# Mutations in a nanobody modelled against a Streptomyces primase/polymerase domain

An arginine at the end of a strand, preceded by tryptophan and valine and followed by leucine, marks this site by placing a positive charge beside a hydrophobic patch. The target is a DNA primase/polymerase bifunctional N-terminal domain-containing protein from Streptomyces, possibly just one domain of it, and the binder is a 118-residue nanobody. All structures and binding effects are computed, and none has been tested experimentally.

Target: MLPAAQLASRPLNVKVGADFDIVVLPEEQARKAVDALAHCRPHPIGAAMARRSEWVLFLPPGSGLGAQWPTPARHFDSGTLQVPPLLTVCEEPRWVRLGNTVHGGRAYTAPLVLHPLLPLLG

Starting nanobody: QVQLVESGGGLVQAGGSLRLSCVVSGSSSGDYFMGWYRQAPGKQRELVAAIDDDGDTEYVDSVKGRFTISKDNAKKTVYLQMNSLKPEDTADYFCNLRGYGRSREDVWGQGTQVTVSS

In silico complex, binder last:
Amino acid sequence: MLPAAQLASRPLNVKVGADFDIVVLPEEQARKAVDALAHCRPHPIGAAMARRSEWVLFLPPGSGLGAQWPTPARHFDSGTLQVPPLLTVCEEPRWVRLGNTVHGGRAYTAPLVLHPLLPLLG
Amino acid sequence: QVQLVESGGGLVQAGGSLRLSCVVSGSSSGDYFMGWYRQAPGKQRELVAAIDDDGDTEYVDSVKGRFTISKDNAKKTVYLQMNSLKPEDTADYFCNLRGYGRSREDVWGQGTQVTVSS
């Protein structure tokens, strides 16, 4: 799904909650999470796109964890998301993490790692 | 304030190799989403390869298996190793740094010309 959208010639509309859920959080918090997990292999934070000073992270479907996600992060399991091609350089949304690895990396962010980490990042 | 300086272009015969370099200056951040793009005369600029801060990469199909994007975070440098070059690879090659946060505009290098003779 995500590699095909990244290589497409035009933006694609995809359904949230079918093949993936999303978490939206401030860019500063997202970058702190990436840095905090920099030595983990594979990196628990997967594909990400940026929009309006926020990052959209892609998670496995059903990643609500039965609990509220810590503010300011917001979890969504429904709706439609416009996913841009990689060529979108000066427009929003735009890719900031590919999440595509030939070597068995993850397109999706690990919710059981991200969720408990967020309150610790401040 | 961030600047990209490309180097490594030139004239090469088909089947040959070149290594392009893109040095990032003026940034305190080590986290970069970067890519190489190319533009042939009379054509629009197209993606060649991208690399994120985690080192994940993506390539257009026409260069898969021949080109490799890589980075050296200590040197703030992104490379494009181009092997098995074809005349169709002839273009100006541009390095790109994706904008984020307050400075949301992408940064582009000046370009470096690659010419592949048959």

Numbering is sequential along each chain and follows no antibody scheme. Every mutation is in the binder, and each mutant is compared with the reference, the best design up to that point. Initially, binder Asp53 and Asp54 form salt bridges with that arginine, target Arg97, while binder Phe33 covers the neighboring patch.

## Glu58 to Met and Arg98 to Lys

This mutant ranks far lower than the starting design. In the reference, Glu58 in CDR2 rests against target Leu7 and Leu86, and Arg98 in CDR3 hydrogen-bonds to the backbone of target Leu86 and Trp95. The mutant has no reliable pose, so neither mutation can be singled out.

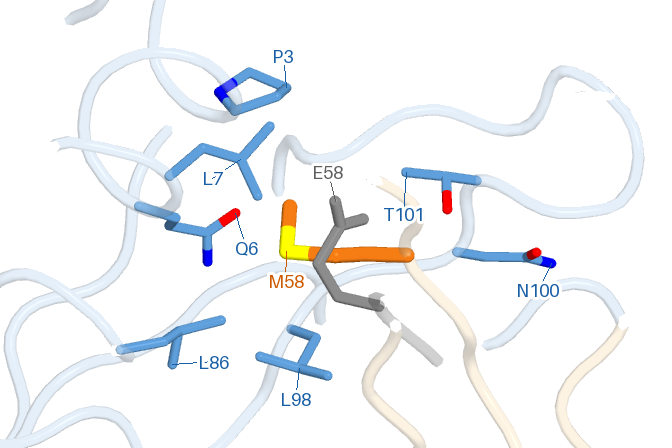
Glu58 to Met near target Leu7 and Leu86, with the old side chain gray, the new one orange and the target blue. The close-ups each come from a single predicted structure, whose polar contacts are dashed; the text follows the consensus of the predictions, so the two can differ.

## Asp54 to Arg

The predicted effect is positive, and this mutant becomes the reference. Position 54 in CDR2 gives up its salt bridge with target Arg97 but hydrogen-bonds to the backbone of target Ile45, Leu98 and Arg106. The long arginine probably reaches carbonyl oxygens that aspartate cannot use, outweighing the nearby like charge.

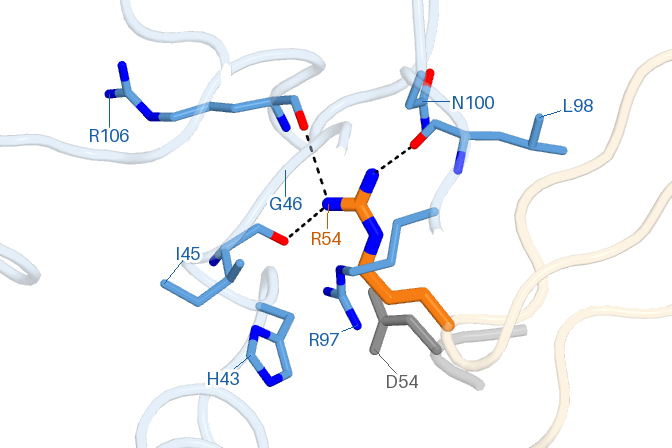
Asp54 to Arg among target His43, Ile45, Arg97, Leu98 and Arg106.

## Glu58 to Val

Valine is strongly disfavored by the calculation. Although a hydrophobic side chain might seem suited to target Leu7 and Leu86, which Glu58 touches, the complex cannot be placed with confidence. The contacts leave this unexplained.

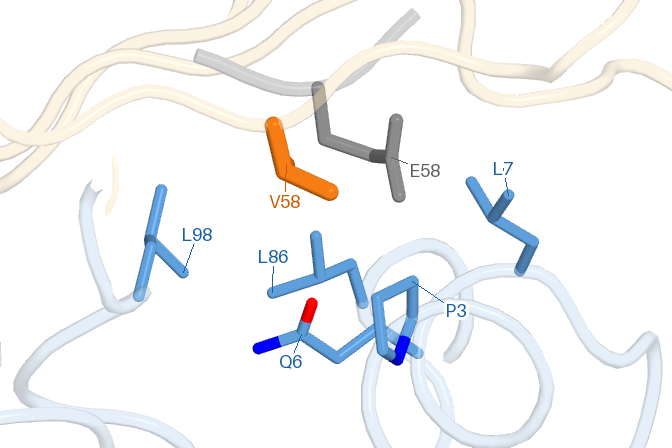
Glu58 to Val beside target Leu7 and Leu86.

## Asp31 to Ile and Phe33 to Ile

This CDR1 pair ranks much higher and is carried forward. Asp31 has no stable contact, whereas Ile31 lies against target Arg31, Val34 and Trp55. Ile33 keeps the phenylalanine's contacts with target Trp95, Val96 and Leu98 but leaves Leu86 and Arg97. Covering more nonpolar surface plausibly helps, though the two contributions are not separated.

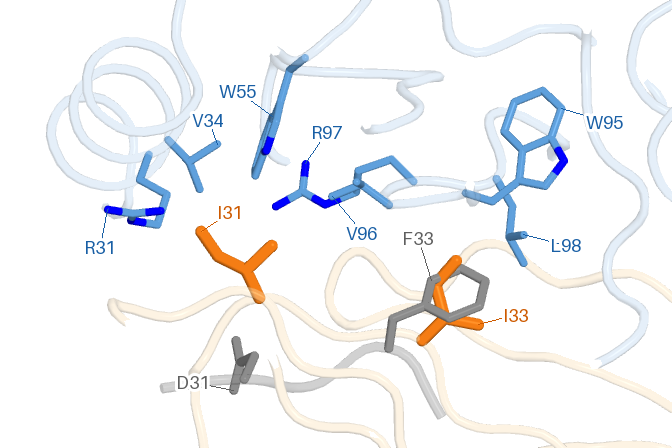
Asp31 to Ile and Phe33 to Ile against target Val34, Trp55, Trp95 and Val96.

## Glu58 to Asp, Tyr100 to Asn and Gly101 to Arg

The combination is predicted to be very damaging. The shorter Asp58 loses contact with target Leu86 and a hydrogen bond to target Asn100. In CDR3, binder Asn100 abandons the tyrosine's contacts with target Arg94, Trp95 and Val96, and the backbone bond of position 101 moves from target Arg31 to Glu27. Any of these shifts could contribute.

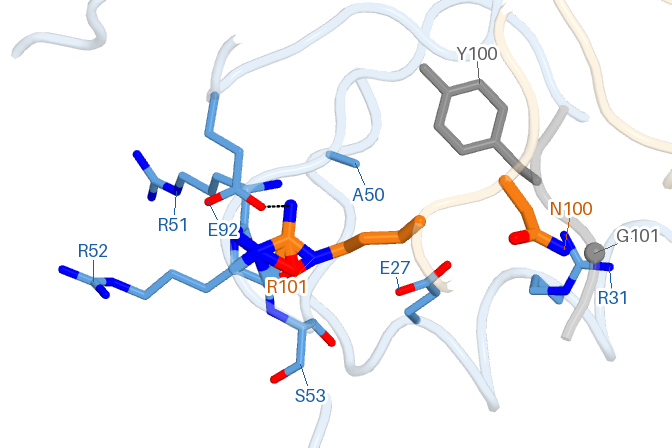
Tyr100 to Asn and Gly101 to Arg near target Glu27 and Arg31.

## Asp52 to Tyr, Arg98 to Tyr and Arg102 to Tyr

With these tyrosines the design ranks far lower. Asp52 in CDR2 hydrogen-bonds to the backbone of target Leu98, while both arginines only graze the target in the reference. Losing that bond or adding bulky rings may be responsible, but no dependable pose emerges to tell.

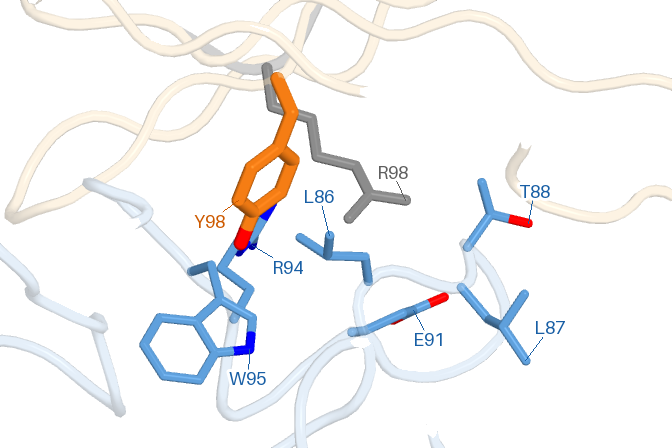
Arg98 to Tyr, overlaid on the reference pose, near target Leu86, Thr88 and Arg94.

## Ile31 to Asp and Asp52 to Gly

The predicted effect is strongly negative. Asp31 gains a salt bridge with target Arg97 but loses contact with target Arg31 and Trp55, and Gly52 loses the hydrogen bond to target Leu98. The new charge pair apparently cannot repay these losses.

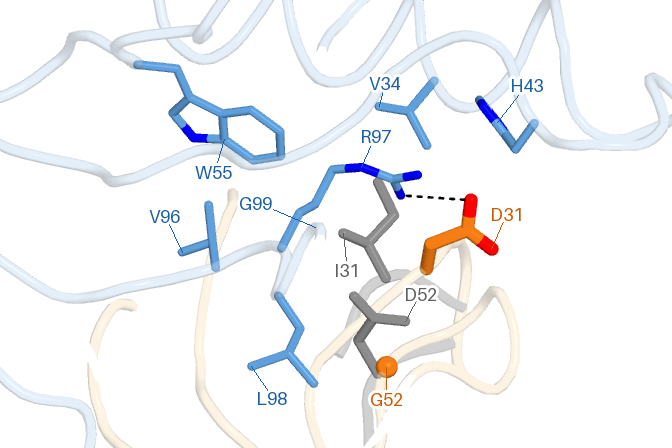
Ile31 to Asp and Asp52 to Gly near target Val34, Trp55, Arg97 and Leu98.

## Ile31 to Pro, Ala50 to Ser and Asp52 to Asn

The calculation heavily disfavors this mutant. Proline replaces the isoleucine lying on target Val34 and Trp55 and may constrain CDR1, while the other mutations alter CDR2 beside target Leu98. The pose is too uncertain to locate the cause.

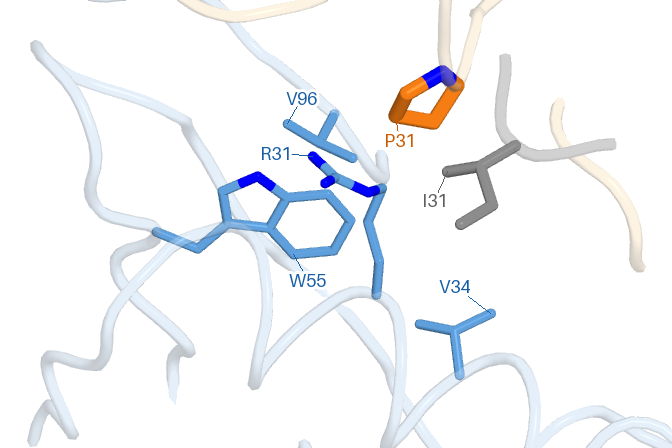
Ile31 to Pro, overlaid on the reference pose, beside target Arg31, Val34 and Trp55.

## Gly30 to Ser

Serine ranks lower. It merely brushes target Asp35, where glycine makes no lasting contact, yet CDR3 loses bonds to target Glu27, Arg31 and Trp95 while gaining others. The effect seems indirect, perhaps through the flexibility of CDR1.

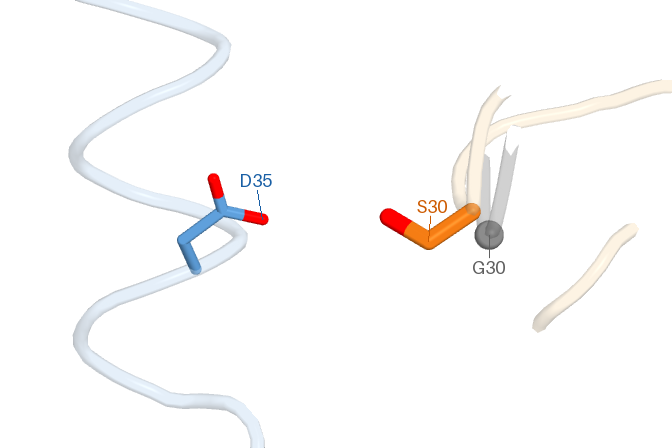
Gly30 to Ser next to target Asp35.

## Asp53 to Ala

This mutation is predicted to be damaging. Asp53 in CDR2 forms a salt bridge with target Arg97, which alanine hardly reaches, so lost charge pairing is the likely cause.

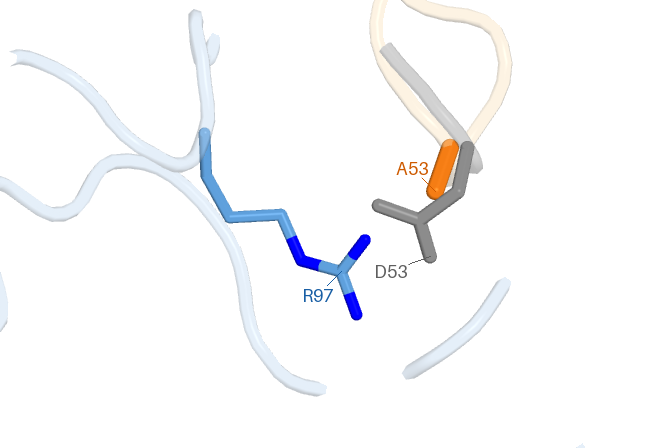
Asp53 to Ala facing target Arg97.

## Arg54 to Asp and Asp56 to Asn

The pair ranks far below the reference. Asp54 restores the salt bridge with target Arg97 but forfeits the arginine's backbone bond to target His43, and Asn56 adds contact with target Gly99. Binder Ile31 also comes off its patch. The result fits the earlier preference for arginine, although Asn56 may contribute.

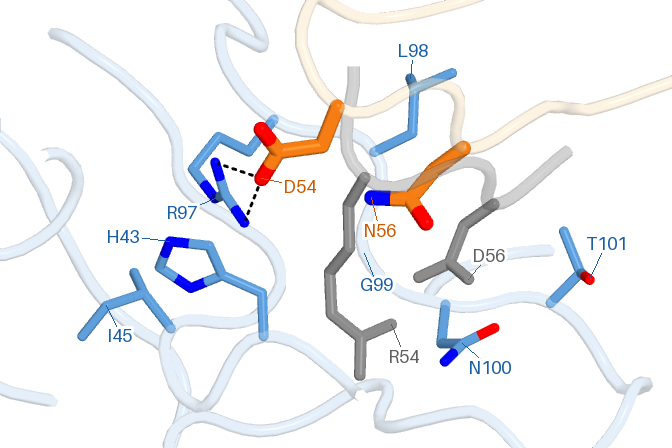
Arg54 to Asp and Asp56 to Asn near target His43, Arg97, Gly99 and Asn100.

## Glu58 to Asn, Arg98 to Lys and Asp106 to Asn

Together these are predicted to be advantageous, and the mutant becomes the reference. Asn58 trades contacts with target Leu86 and Asn100 for hydrogen bonds to target Gln6 and the backbone of Pro3. Lys98 settles against target Arg94, and Asn106 in CDR3 lightly touches target Glu91 and Arg94. Closer engagement of Arg94 may help, but no mutation is isolated.

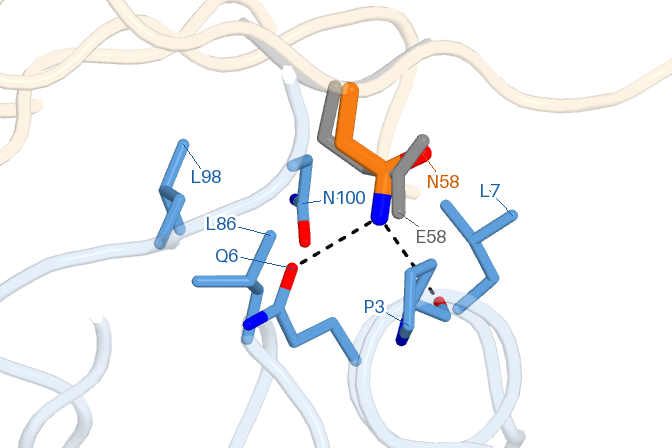
Glu58 to Asn beside target Pro3, Gln6 and Leu7.

## Asp56 to Glu and Tyr100 to Ser

This pair is predicted to be tolerated, without a gain, so the reference stands. Ser100 loses the ring's contacts with target Trp55, Arg94 and Trp95, while the longer Glu56 hydrogen-bonds to the backbone of target Thr101. The two effects may offset each other.

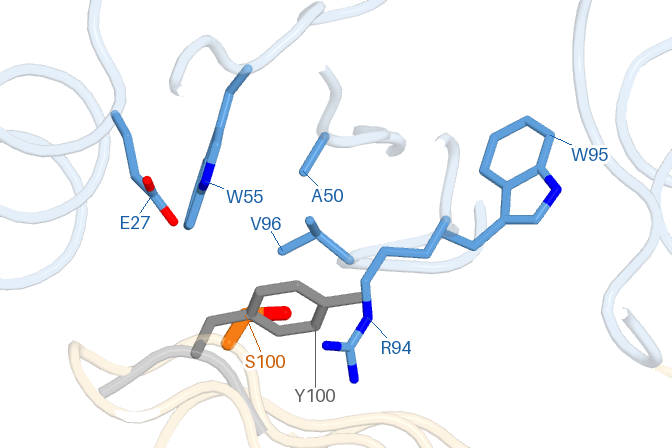
Tyr100 to Ser near target Trp55, Arg94, Trp95 and Val96.

## Asn58 to Ile

Isoleucine ranks about level with the reference and is not adopted. It replaces hydrogen bonds with packing against the same target residues, Pro3, Gln6 and Leu7. Those bonds therefore seem dispensable here, and hydrophobicity alone is unlikely to explain the earlier valine result.

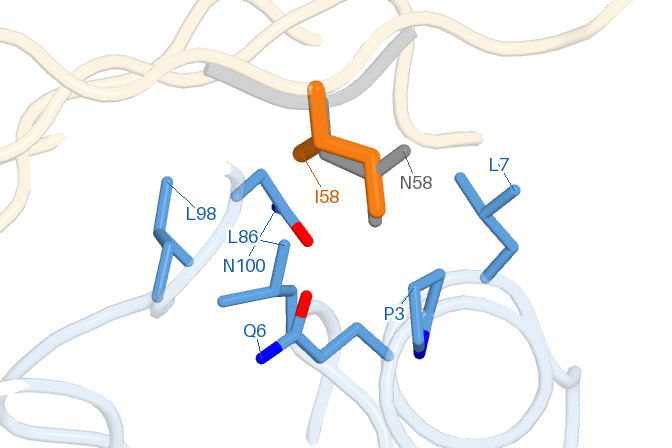
Asn58 to Ile against target Pro3, Gln6 and Leu7.

## Thr57 to Ala, Tyr100 to Phe and Arg104 to Ile

The predicted effect is negative. Ala57 keeps a backbone bond to target Asn100, but Phe100 lacks the tyrosine's hydrogen bonds to target Arg94 and Trp95. Ile104 in CDR3 loses salt bridges with target Glu27 and Glu92. These polar losses probably account for the drop.

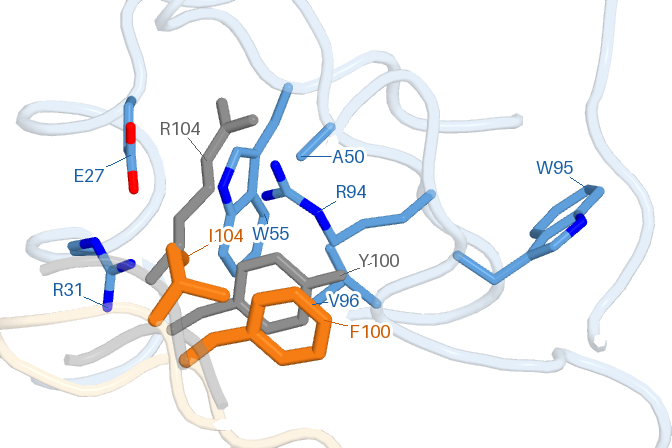
Tyr100 to Phe and Arg104 to Ile near target Glu27, Arg94 and Trp95.

## Tyr32 to Leu, Asp56 to Arg and Lys98 to Ser

This mutant ranks much lower. In the reference, Tyr32 and Asp56 touch the target only lightly, and Lys98 rests on target Arg94. With no trustworthy pose for the mutant, the cause remains open.

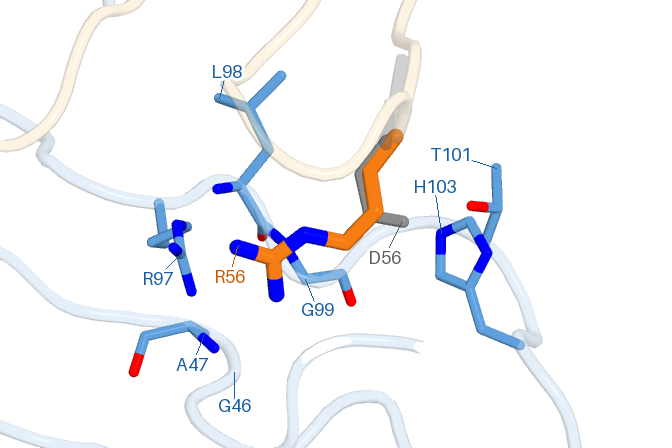
Asp56 to Arg, overlaid on the reference pose, near target Arg97, Thr101 and His103.

## Ile51 to Leu and Arg104 to Gly

The calculation disfavors this pair. Position 51 in CDR2 remains marginal, but Gly104 loses all stable contact, including the salt bridges with target Glu27 and Glu92. Binder Tyr100 also loses its bonds to target Arg94 and Trp95. Removing the arginine is the likelier cause.

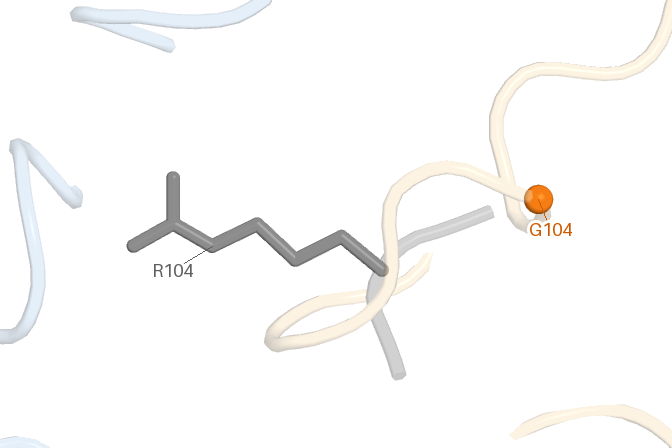
Arg104 to Gly, with the old binder overlaid on the new pose and no target residue close enough to draw.

## Ile51 to Glu

The predicted effect is neutral, and the reference is retained. Either side chain only skims target Leu98, which suggests that this position contributes little directly.

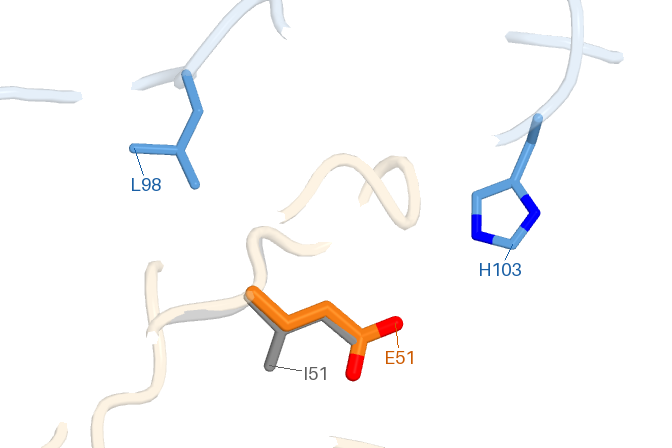
Ile51 to Glu near target Leu98 and His103.

## Ala50 to Thr and Asn106 to Asp

These mutations are predicted to be severely damaging. Thr50 presses on target Leu86, and Asp106 gains a salt bridge with target Arg94. However, binder Ile33 leaves target Leu86, Lys98 leaves target Arg94, and Asn58 loses its bond to target Pro3. Either new contact could be displacing more useful ones.

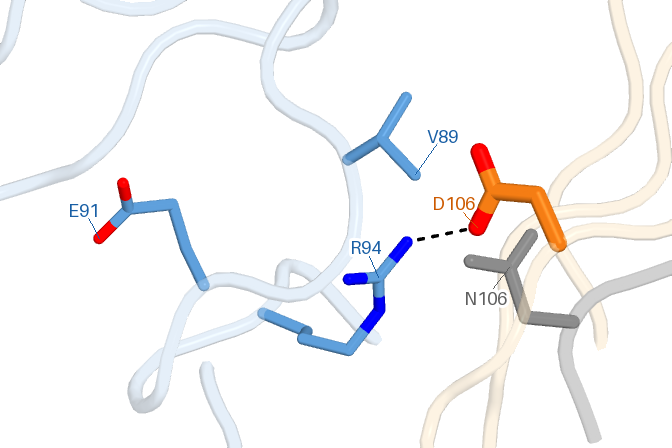
Asn106 to Asp near target Glu91 and Arg94.

## The final design and what the predictions favor

The best design carries Asp31 to Ile, Phe33 to Ile, Asp54 to Arg, Glu58 to Asn, Arg98 to Lys and Asp106 to Asn. It ranks far above the start, and its modelled interface is confident.

Final nanobody: QVQLVESGGGLVQAGGSLRLSCVVSGSSSGIYIMGWYRQAPGKQRELVAAIDDRGDTNYVDSVKGRFTISKDNAKKTVYLQMNSLKPEDTADYFCNLKGYGRSRENVWGQGTQVTVSS

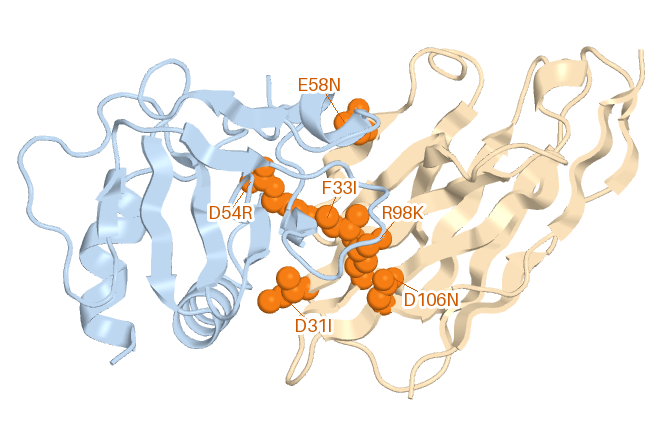
The final complex, with the target pale blue, the binder pale orange and the mutated side chains as orange spheres.

The predictions favor aliphatic side chains at binder positions 31 and 33, covering target Val34, Trp55, Trp95 and Val96. Around target Arg97, they favor an acid at 53 and a long hydrogen-bond donor, arginine, at 54. Asp52, which bonds to the backbone of target Leu98, and Arg104, which pairs with target Glu27 and Glu92, appear worth keeping, though neither is mutated alone. Lys98 and Tyr100 engage target Arg94, but serine at 100 is tolerated alongside Glu56. Position 58 accepts asparagine or isoleucine in the final background, and position 51 accepts glutamate.

The calculations argue against serine at 30, alanine at 53 and, in the earlier background, valine at 58. Replacing Ala50 also looks risky, although that evidence comes from combined mutants. Above all, they disfavor gaining a salt bridge at the expense of packing and backbone hydrogen bonds.